# Mutational analysis of a minibinder designed against ribonuclease H

The target was ribonuclease H from Bradyrhizobium, a member of the enzyme family that cleaves RNA in RNA–DNA hybrids. The site comprised an exposed strand edge, an adjoining loop and nearby helices. All structures and binding outcomes described here were computed, and none was measured.

Target sequence: MAALEATRQRLTSSTNVIVHCDGACQSNPGGPGGWGAVIDCPIAGRVKLFGSARRTTNNRMELQAAIIAIAVLPRLCNVRVVSDSRYVVNGASTFAESRRKKMRRGKEIPNSDLWERLDQEQNRRFVTFEWVKGHNGHPENEMADKLASRGLREAAQLDRLLA

Starting 72-residue binder: ETAREAMEDFARRFRRARSSSSDDASEFLRRFLEAFRRFFGIGVDLDDDDDDDDDDLIELLLQLAQSQEPQE

Backbone model:
């Protein structure tokens, strides 16, 4: 559609998106958790997303944050994903080819459902992953942490209501 | 896809409301975000930066809806 093409044209001229991701899980594994993402996008400004899961792991929440933050972006963006999770960063970069080979061969790996989603979304953008030390004075990482904590609190609340 | 159709209908209503009243547009944006959270489990935290272009936010969320499985 003409409006979508105009948006894509604007995004091509403003290509550098920075994403900060975080995840949290109470009673990891198997407890409630949340994820958060802070997206600094030239077209929409700062977008803050969060979500919840009732029974999850910290690694799943870290992956979910990265997946959604990439998926929300128009295709062909340049995206730098900043995470304090070596699990996410290494699995999406250093070990990505080995992981994908195992998945293509039908080998069972942990969190393969989320890794498949990450590969799908990453394949349609230009994504790099960057590791940072958590709790090191980065305001955007702190915002992502607060969003993940919000998601976790809401998941824990829902568990109490459904109990 | 009923959830995606519902989100697109909310987006159309937002755009009509914005052209006639900013108060109405703010209300429809809030409803859009509530429905989006209900359908896809993804919340949007609006803060002091909510002056950002709401049209662009809605377009991003509609794009996201195309790749997400709705919650039951």
């Amino acid at each position: 559609m003409a409006a979508l093409e105009a948006t894509r044209q604007r995004l091509t001229s403003s290509t550098n998106v920075i994403v900060h991701c975080d995840g949290a899980c109470q009673s990891n594994p198997g407890g409630p958790g949340g994820w958060g993402a802070v997206i600094d996008c030239p077209i929409a400004g700062r977008v803050k997303l969060f979500g919840s899961a009732r029974r999850t792991t910290n690694n799943r929440m870290e992956l979910q944050a990265a997946i959604i933050a990439i998926a929300v972006l128009p295709r062909l963006c340049n995206v730098r994903v900043v995470s304090d999770s070596r699990y996410v960063v290494n699995g999406a970069s250093t070990f990505a080819e080995s992981r994908r080979k195992k998945m293509r061969r039908g080998k069972e790996i942990p969190n393969s459902d989320l890794w498949e989603r990450l590969d799908q979304e990453q394949n349609r953008r230009f994504v790099t992953f960057e590791w940072v030390k958590g709790h090191n004075g980065h305001p955007e990482n702190e915002m992502a942490d607060k969003l993940a904590s919000r998601g976790l609190r809401e998941a824990a609340q829902l568990d109490r209501l459904l109990a | 896809e009923t959830a995606r159709e519902a989100m697109e209908d909310f987006a159309r209503r937002f755009r009509r409301a914005r052209s006639s009243s900013s108060d109405d547009a703010s209300e429809f944006l809030r409803r859009f975000l509530e429905a989006f959270r209900r359908f896809f489990g993804i919340g949007v935290d609006l803060d002091d930066d909510d002056d950002d272009d709401d049209d662009d936010l809605i377009e991003l969320l509609l794009q996201l809806a195309q790749s997400q499985e709705p919650q039951e």

In the starting model, a short binder strand paired with the target backbone at Lys48 and Phe50, while the binder's third helix lay across target Ala44, Val47 and Ala71 to Pro74. Every mutation was in the binder, and each design was made from and compared with the incumbent, the best design so far.

## Design 1

Binding-wise, the variant changing aspartate 45 and aspartate 47 to tyrosine, glutamine 63 to phenylalanine and leucine 64 to valine was predicted to be severely impaired. No reliable complex emerged. The aspartates had formed salt bridges to target Arg150 and Lys48, respectively, and Gln63 had hydrogen-bonded to the target backbone. The aromatic replacements could not reproduce that chemistry, although no mutation could be blamed individually.

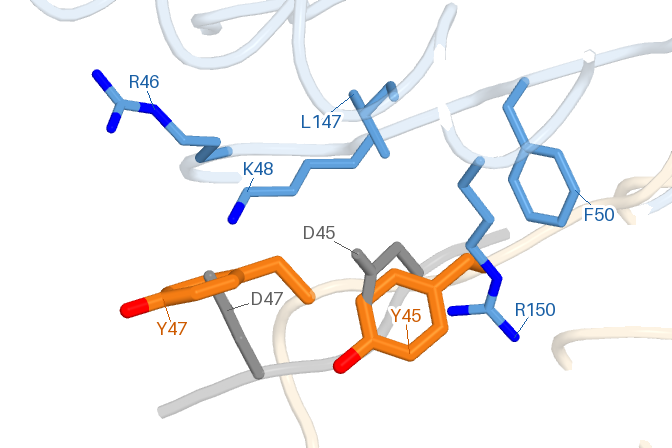
Aspartates 45 and 47 to tyrosine near target Lys48, Phe50 and Arg150, with old side chains gray, new ones orange and target residues blue. The close-ups each come from a single predicted structure, whose polar contacts are dashed; the text follows the consensus of the predictions, so the two can differ.

## Design 2

Leucine 60 to tryptophan probably impaired binding. The leucine had rested on target Pro74, whereas the indole also reached Leu11, Cys41, Ala44, Val47, Val72 and Leu73. Elsewhere, binder Ile42 lost contact with target Leu49, suggesting that the bulky ring was accommodated at the expense of fit near the strand.

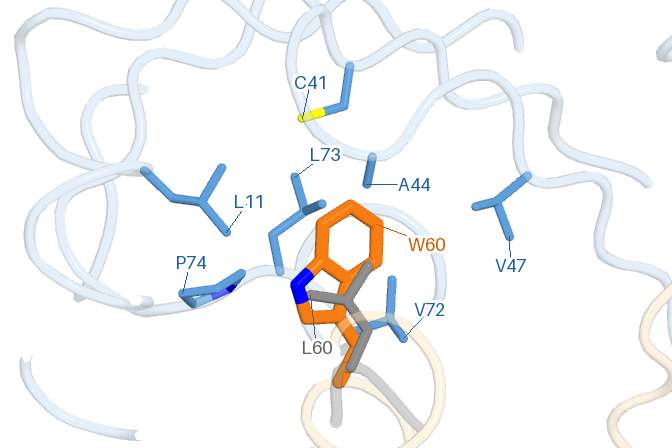
Leucine 60 to tryptophan among target Leu11, Val47, Val72 and Pro74.

## Design 3

In our computational screen, combining aspartate 56 to asparagine, leucine 60 to methionine and serine 67 to isoleucine was predicted to strengthen binding. In the third helix, position 56 exchanged a salt bridge with target Arg10 for a hydrogen bond to the backbone of target Ile43, a role suited to an amide donor. The flexible Met60 lay against target Val72 instead of Pro74. Ile67 stayed peripheral, but neighboring Gln68 gained a hydrogen bond to target Arg117. The contributions were not separable, and all three mutations entered the incumbent.

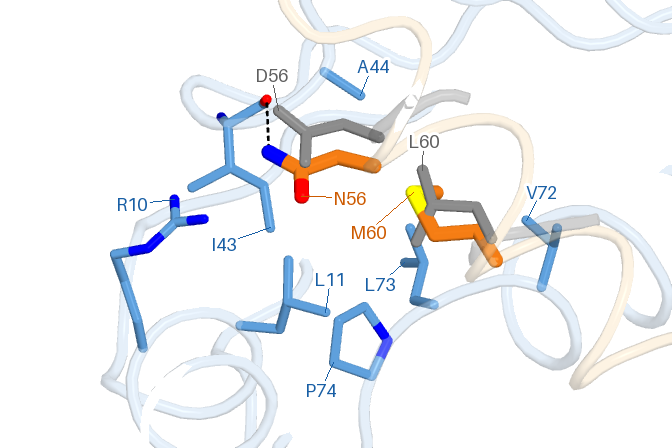
Aspartate 56 to asparagine and leucine 60 to methionine near target Arg10, Ile43, Val72 and Pro74.

## Design 4

Changing aspartate 47 and aspartate 53 to leucine and leucine 64 to alanine was expected to leave a much weaker binder. Leu47 gave up the salt bridge to target Lys48, Leu53 found no lasting partner, and Ala64 scarcely reached target Ala71 and Val72. Binder Leu57 also left target Val47. New contacts from binder Asn56 and Ile67 apparently did not compensate.

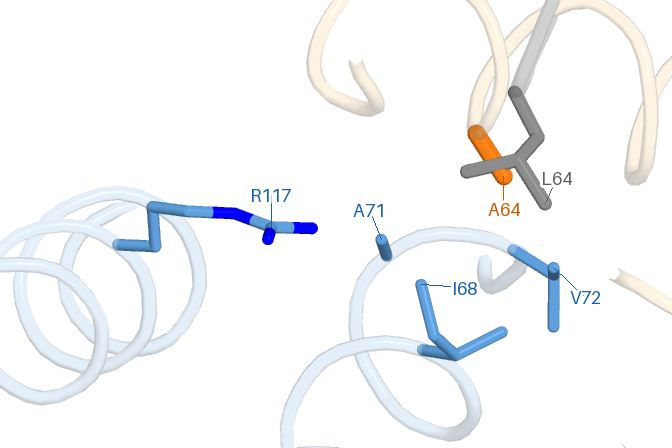
Leucine 64 to alanine beside target Ile68, Ala71 and Val72.

## Design 5

The glutamate 69 to proline variant showed improved predicted binding. The glutamate, in the loop after the third helix, had no persistent partner, and the proline only grazed target Arg117. Farther away, binder Asp53 gained contact with target Ala44, and Asn56 with target Ile43. The benefit may have been indirect, through a stiffer tail or reduced negative charge. Pro69 was carried forward.

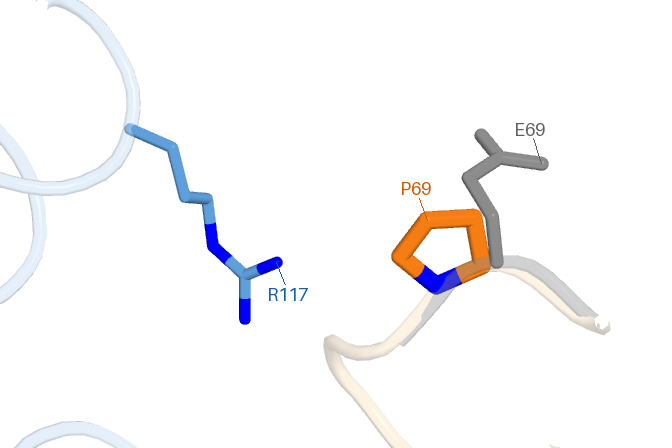
Glutamate 69 to proline near target Arg117.

## Design 6

Aspartate 53 to glutamate probably weakened binding. This loop aspartate had nestled against target Ile43 and Ala44, but glutamate retained only Ala44. Because the charge was conserved, the longer side chain seemed a poorer fit against the target loop.

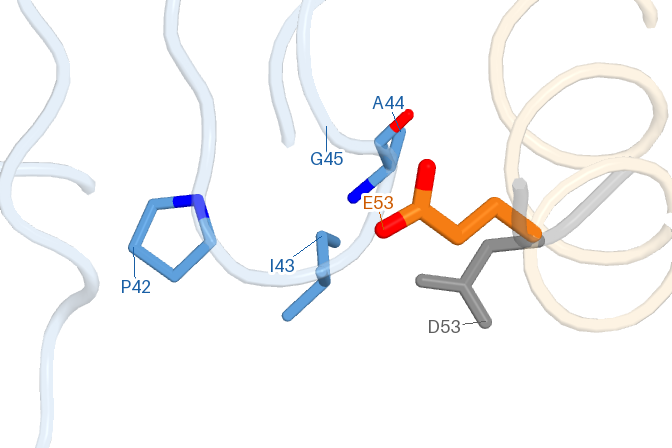
Aspartate 53 to glutamate beside target Ile43 and Ala44.

## Design 7

In the screen, leucine 64 to isoleucine was predicted to weaken binding sharply. Isoleucine kept the contacts with target Ala71 and Val72 and added Ile68, while binder Met60 gained target Val47. These contacts did not explain the loss. Branching next to the backbone may have suited the helix, or its fit to the target, less well than leucine's shape.

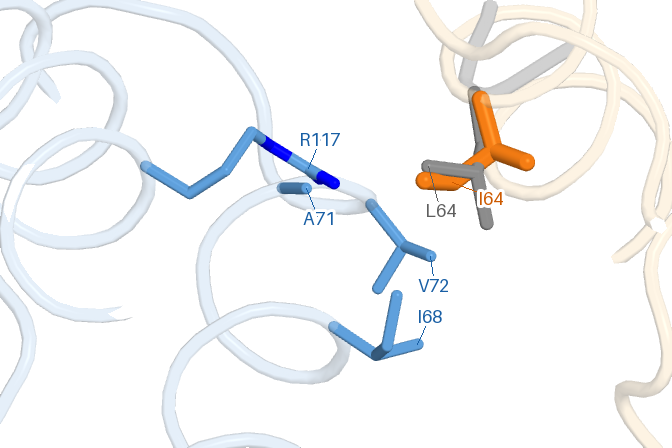
Leucine 64 to isoleucine against target Ile68, Ala71 and Val72.

## Design 8

Swapping aspartate 45 to glutamate, asparagine 56 to aspartate, leucine 57 to isoleucine and isoleucine 67 to tryptophan gave a far weaker binder in the model. Glu45 preserved the strand contacts, and Trp67 remained marginal. Asp56 recovered the salt bridge to target Arg10 but surrendered the backbone hydrogen bond to Ile43, and Ile57 largely withdrew from target Val47. Binder Glu59 gained a salt bridge to target Arg8, so additional ion pairs did not ensure a better prediction.

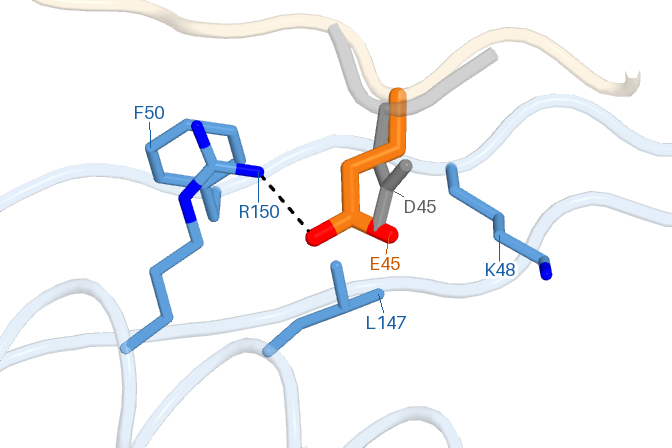
Aspartate 45 to glutamate near target Lys48, Leu147 and Arg150.

## Design 9

Predicted binding of the leucine 64 to tryptophan variant was severely impaired. The indole stayed on target Ala71 and Val72 and donated a hydrogen bond to the Ala71 backbone, and binder Met60 again reached target Val47. The contacts alone offered no explanation. Together with the isoleucine result, this suggested a position that required a particular shape as well as hydrophobicity.

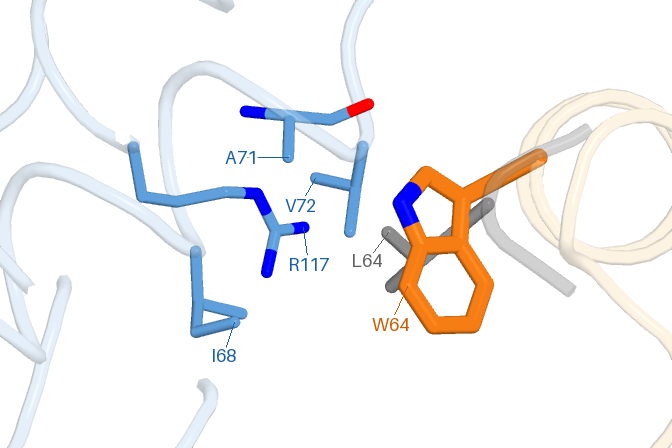
Leucine 64 to tryptophan against target Ala71 and Val72.

## Design 10

Arginine 37 to tyrosine, with methionine 60 and isoleucine 67 to glutamate, probably caused a large loss of binding. The complex could not be modelled with confidence. Arg37, in the second helix, had lain against target Phe50 and formed a salt bridge with Glu154, while Met60 had covered target Ile43 and Val72. Removing that bridge and bringing charge to a nonpolar patch were both plausible causes.

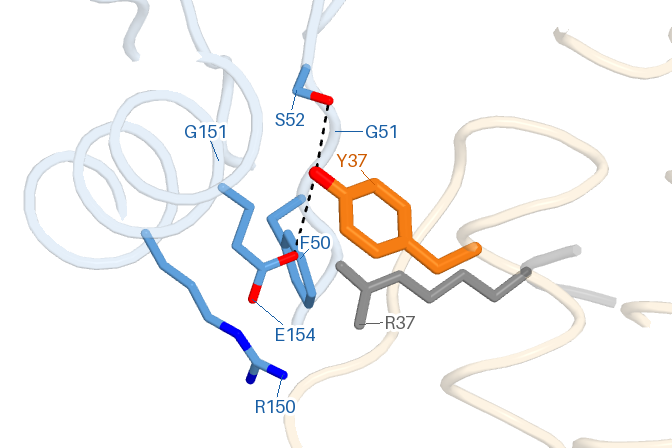
Arginine 37 to tyrosine near target Phe50, Arg150 and Glu154.

## Design 11

The screen predicted much weaker binding for aspartate 45 to glutamate, methionine 60 to leucine, leucine 64 to isoleucine and proline 69 to aspartate. Glu45 again maintained the strand contacts. Leu60 lost target Ile43, Ile64 lost target Ala71, and Asp69 had no steady partner. Ile64 had been strongly unfavorable alone and may have accounted for much of the decline.

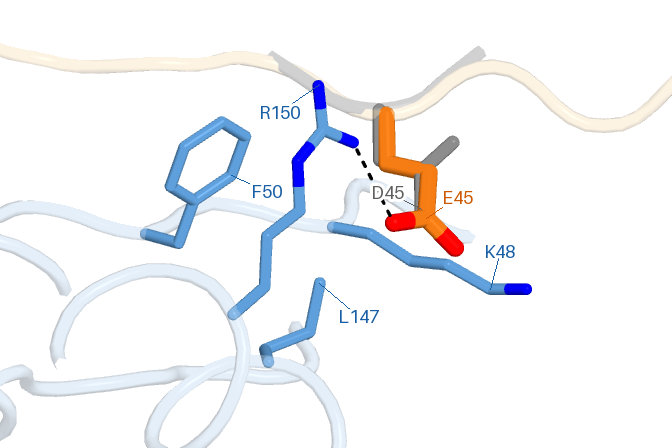
Aspartate 45 to glutamate beside target Lys48, Phe50, Leu147 and Arg150.

## Design 12

Introducing aspartate 45 to glutamate, leucine 57 to glycine, glutamate 59 to aspartate and glutamine 68 to arginine was expected to leave a far weaker binder. The binder shifted on the target. Glu45 kept its salt bridge and position 59 remained unengaged, but Gly57 had no side chain to cover target Val47, and Arg68 lost the hydrogen bond to the like-charged target Arg117. Binder Asn56 also disengaged from target Ile43, consistent with a poorly seated third helix.

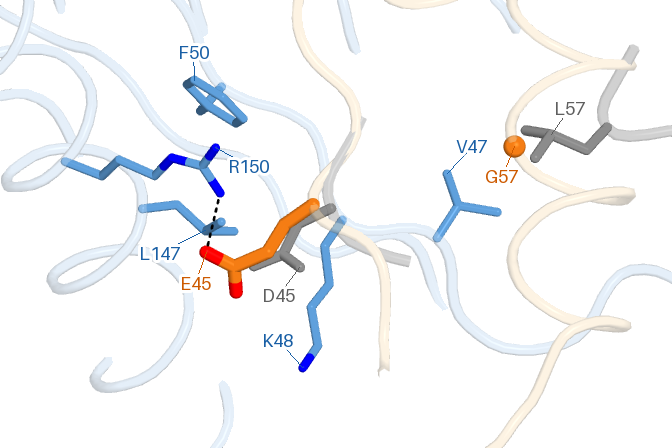
Aspartate 45 to glutamate and leucine 57 to glycine near target Val47, Lys48 and Arg150.

## Design 13

Binding-wise, the aspartate 47 to glutamate variant was predicted to be essentially unchanged. The loop salt bridge to target Lys48 disappeared without replacement, suggesting that this particular pairing contributed little while the negative charge remained. The incumbent kept Asp47.

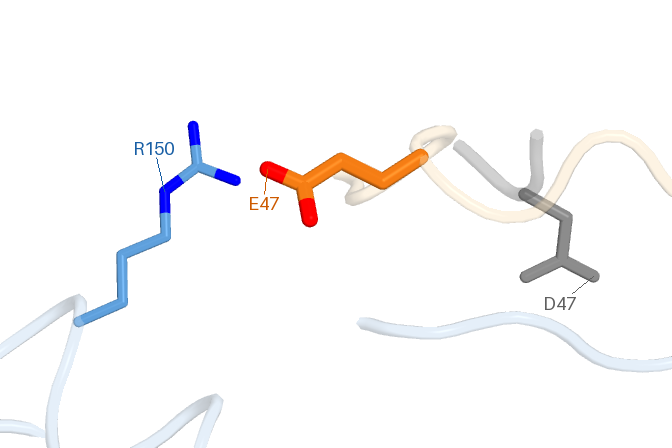
Aspartate 47 to glutamate near target Arg150, with the previous binder overlaid on the new pose.

## Design 14

Aspartate 45 to serine, leucine 61 to proline and leucine 64 to valine together probably impaired binding severely. No dependable binding arrangement was found. Serine removed the charge facing target Arg150, and valine shortened the side chain covering target Ala71 and Val72. Leu61 had only brushed target Val72, but a proline there could have disrupted the third helix.

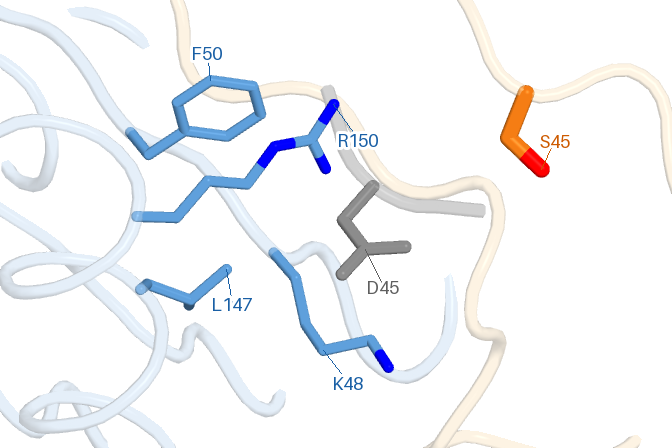
Aspartate 45 to serine near target Lys48 and Arg150, with the variant overlaid on the earlier design's pose.

## Design 15

In the screen, glycine 43 to glutamate, leucine 57 to isoleucine and methionine 60 to tyrosine were jointly predicted to weaken binding greatly. The binder's placement became uncertain. Gly43 had paired with the backbone of target Phe50, where a side chain might have crowded the strands. The other mutations reshaped the nonpolar face that had met target Ile43, Val47 and Val72, so the cause remained unresolved.

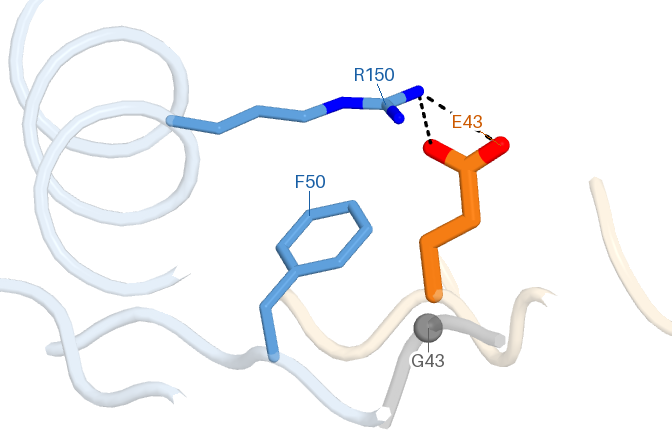
Glycine 43 to glutamate beside target Phe50 and Arg150.

## Design 16

Swapping phenylalanine 28 to alanine, aspartate 45 to glutamate, aspartate 53 to threonine and aspartate 55 to glycine was predicted to leave a stronger binder. Glu45 retained the backbone pairing and salt bridge, and its longer side chain also lay against target Phe50 and Arg150. Thr53 gave up target Ile43 but hydrogen-bonded to the Ala44 backbone. Positions 28 and 55 made no sustained target contact before or after. Glu45 had also appeared in much poorer designs and was never tested alone, so the gain belonged to the combination, which became the incumbent.

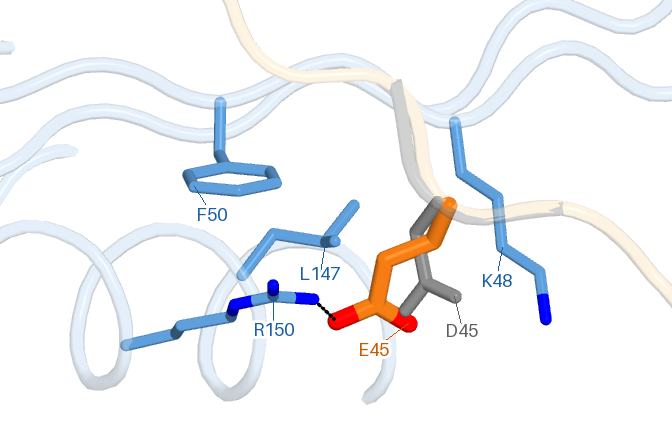
Aspartate 45 to glutamate against target Lys48, Phe50, Leu147 and Arg150.

## Design 17

The variant carrying valine 44 to lysine, glutamate 45 to glutamine, aspartate 47 to tyrosine and isoleucine 67 to arginine was predicted to be severely impaired. It yielded no credible complex. Lysine put a charge where valine had met target Leu49, and the acids facing target Arg150 and Lys48 were both removed. Arg67 added positive charge near target Arg117. Any of these could have contributed.

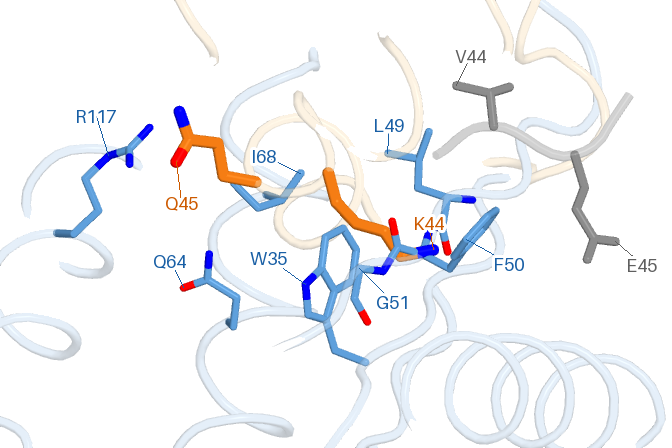
Glutamate 45 to glutamine and valine 44 to lysine near target Trp35, Leu49 and Phe50, with the variant overlaid on the earlier design's pose.

## Design 18

Phenylalanine 10 to leucine probably made no appreciable difference to binding. Neither side chain engaged the target from this position in the first helix, and the mutation was not retained.

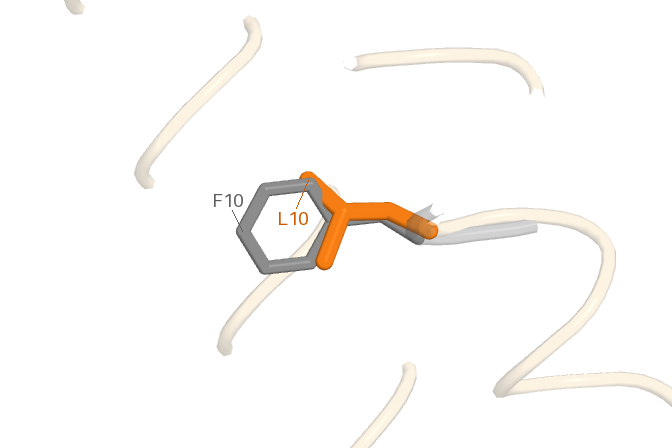
Phenylalanine 10 to leucine, with no target residue near enough to be drawn.

## The final design and what the predictions favored

Design 16 was the best overall, with a confidently modelled interface and far better predicted binding than the start. It carried Ala28, Glu45, Thr53, Gly55, Asn56, Met60, Ile67 and Pro69.

Final binder sequence: ETAREAMEDFARRFRRARSSSSDDASEALRRFLEAFRRFFGIGVELDDDDDDTDGNLIEMLLQLAQIQPPQE

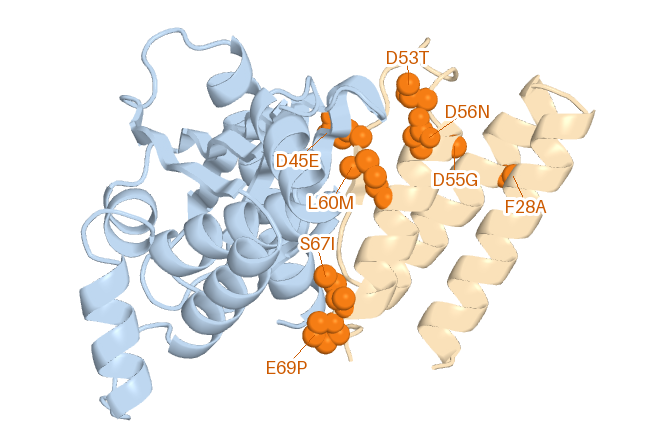
The final complex, with the target pale blue, the binder pale orange and side chains differing from the start shown as orange spheres.

Along the strand edge, the predictions favored binder Gly43 and an acidic residue 45 pairing with the backbone of target Phe50 and Lys48, with the acid also bridging to Arg150. Nonpolar binder Ile42 and Val44 covered target Leu49, and binder Arg37 paired with target Glu154. Every design that removed the charge at position 45 fared much worse, though always alongside other mutations.

At the target's Ile43–Ala44 loop, the favored design used compact polar residues, Thr53 and Asn56, to hydrogen-bond to the backbone. The third helix presented medium-sized nonpolar side chains: Leu57 to target Val47, Met60 to Ile43 and Val72, and Leu64 to Ala71 and Val72. Beyond it, binder Gln68 hydrogen-bonded to target Arg117, and proline was preferred to glutamate at position 69.

The clearest mutations to avoid were isoleucine or tryptophan at binder position 64, followed by tryptophan at 60 and glutamate at 53. On this target, the predictions favored closely fitting side chains over added bulk, even when the larger residue touched more of the surface.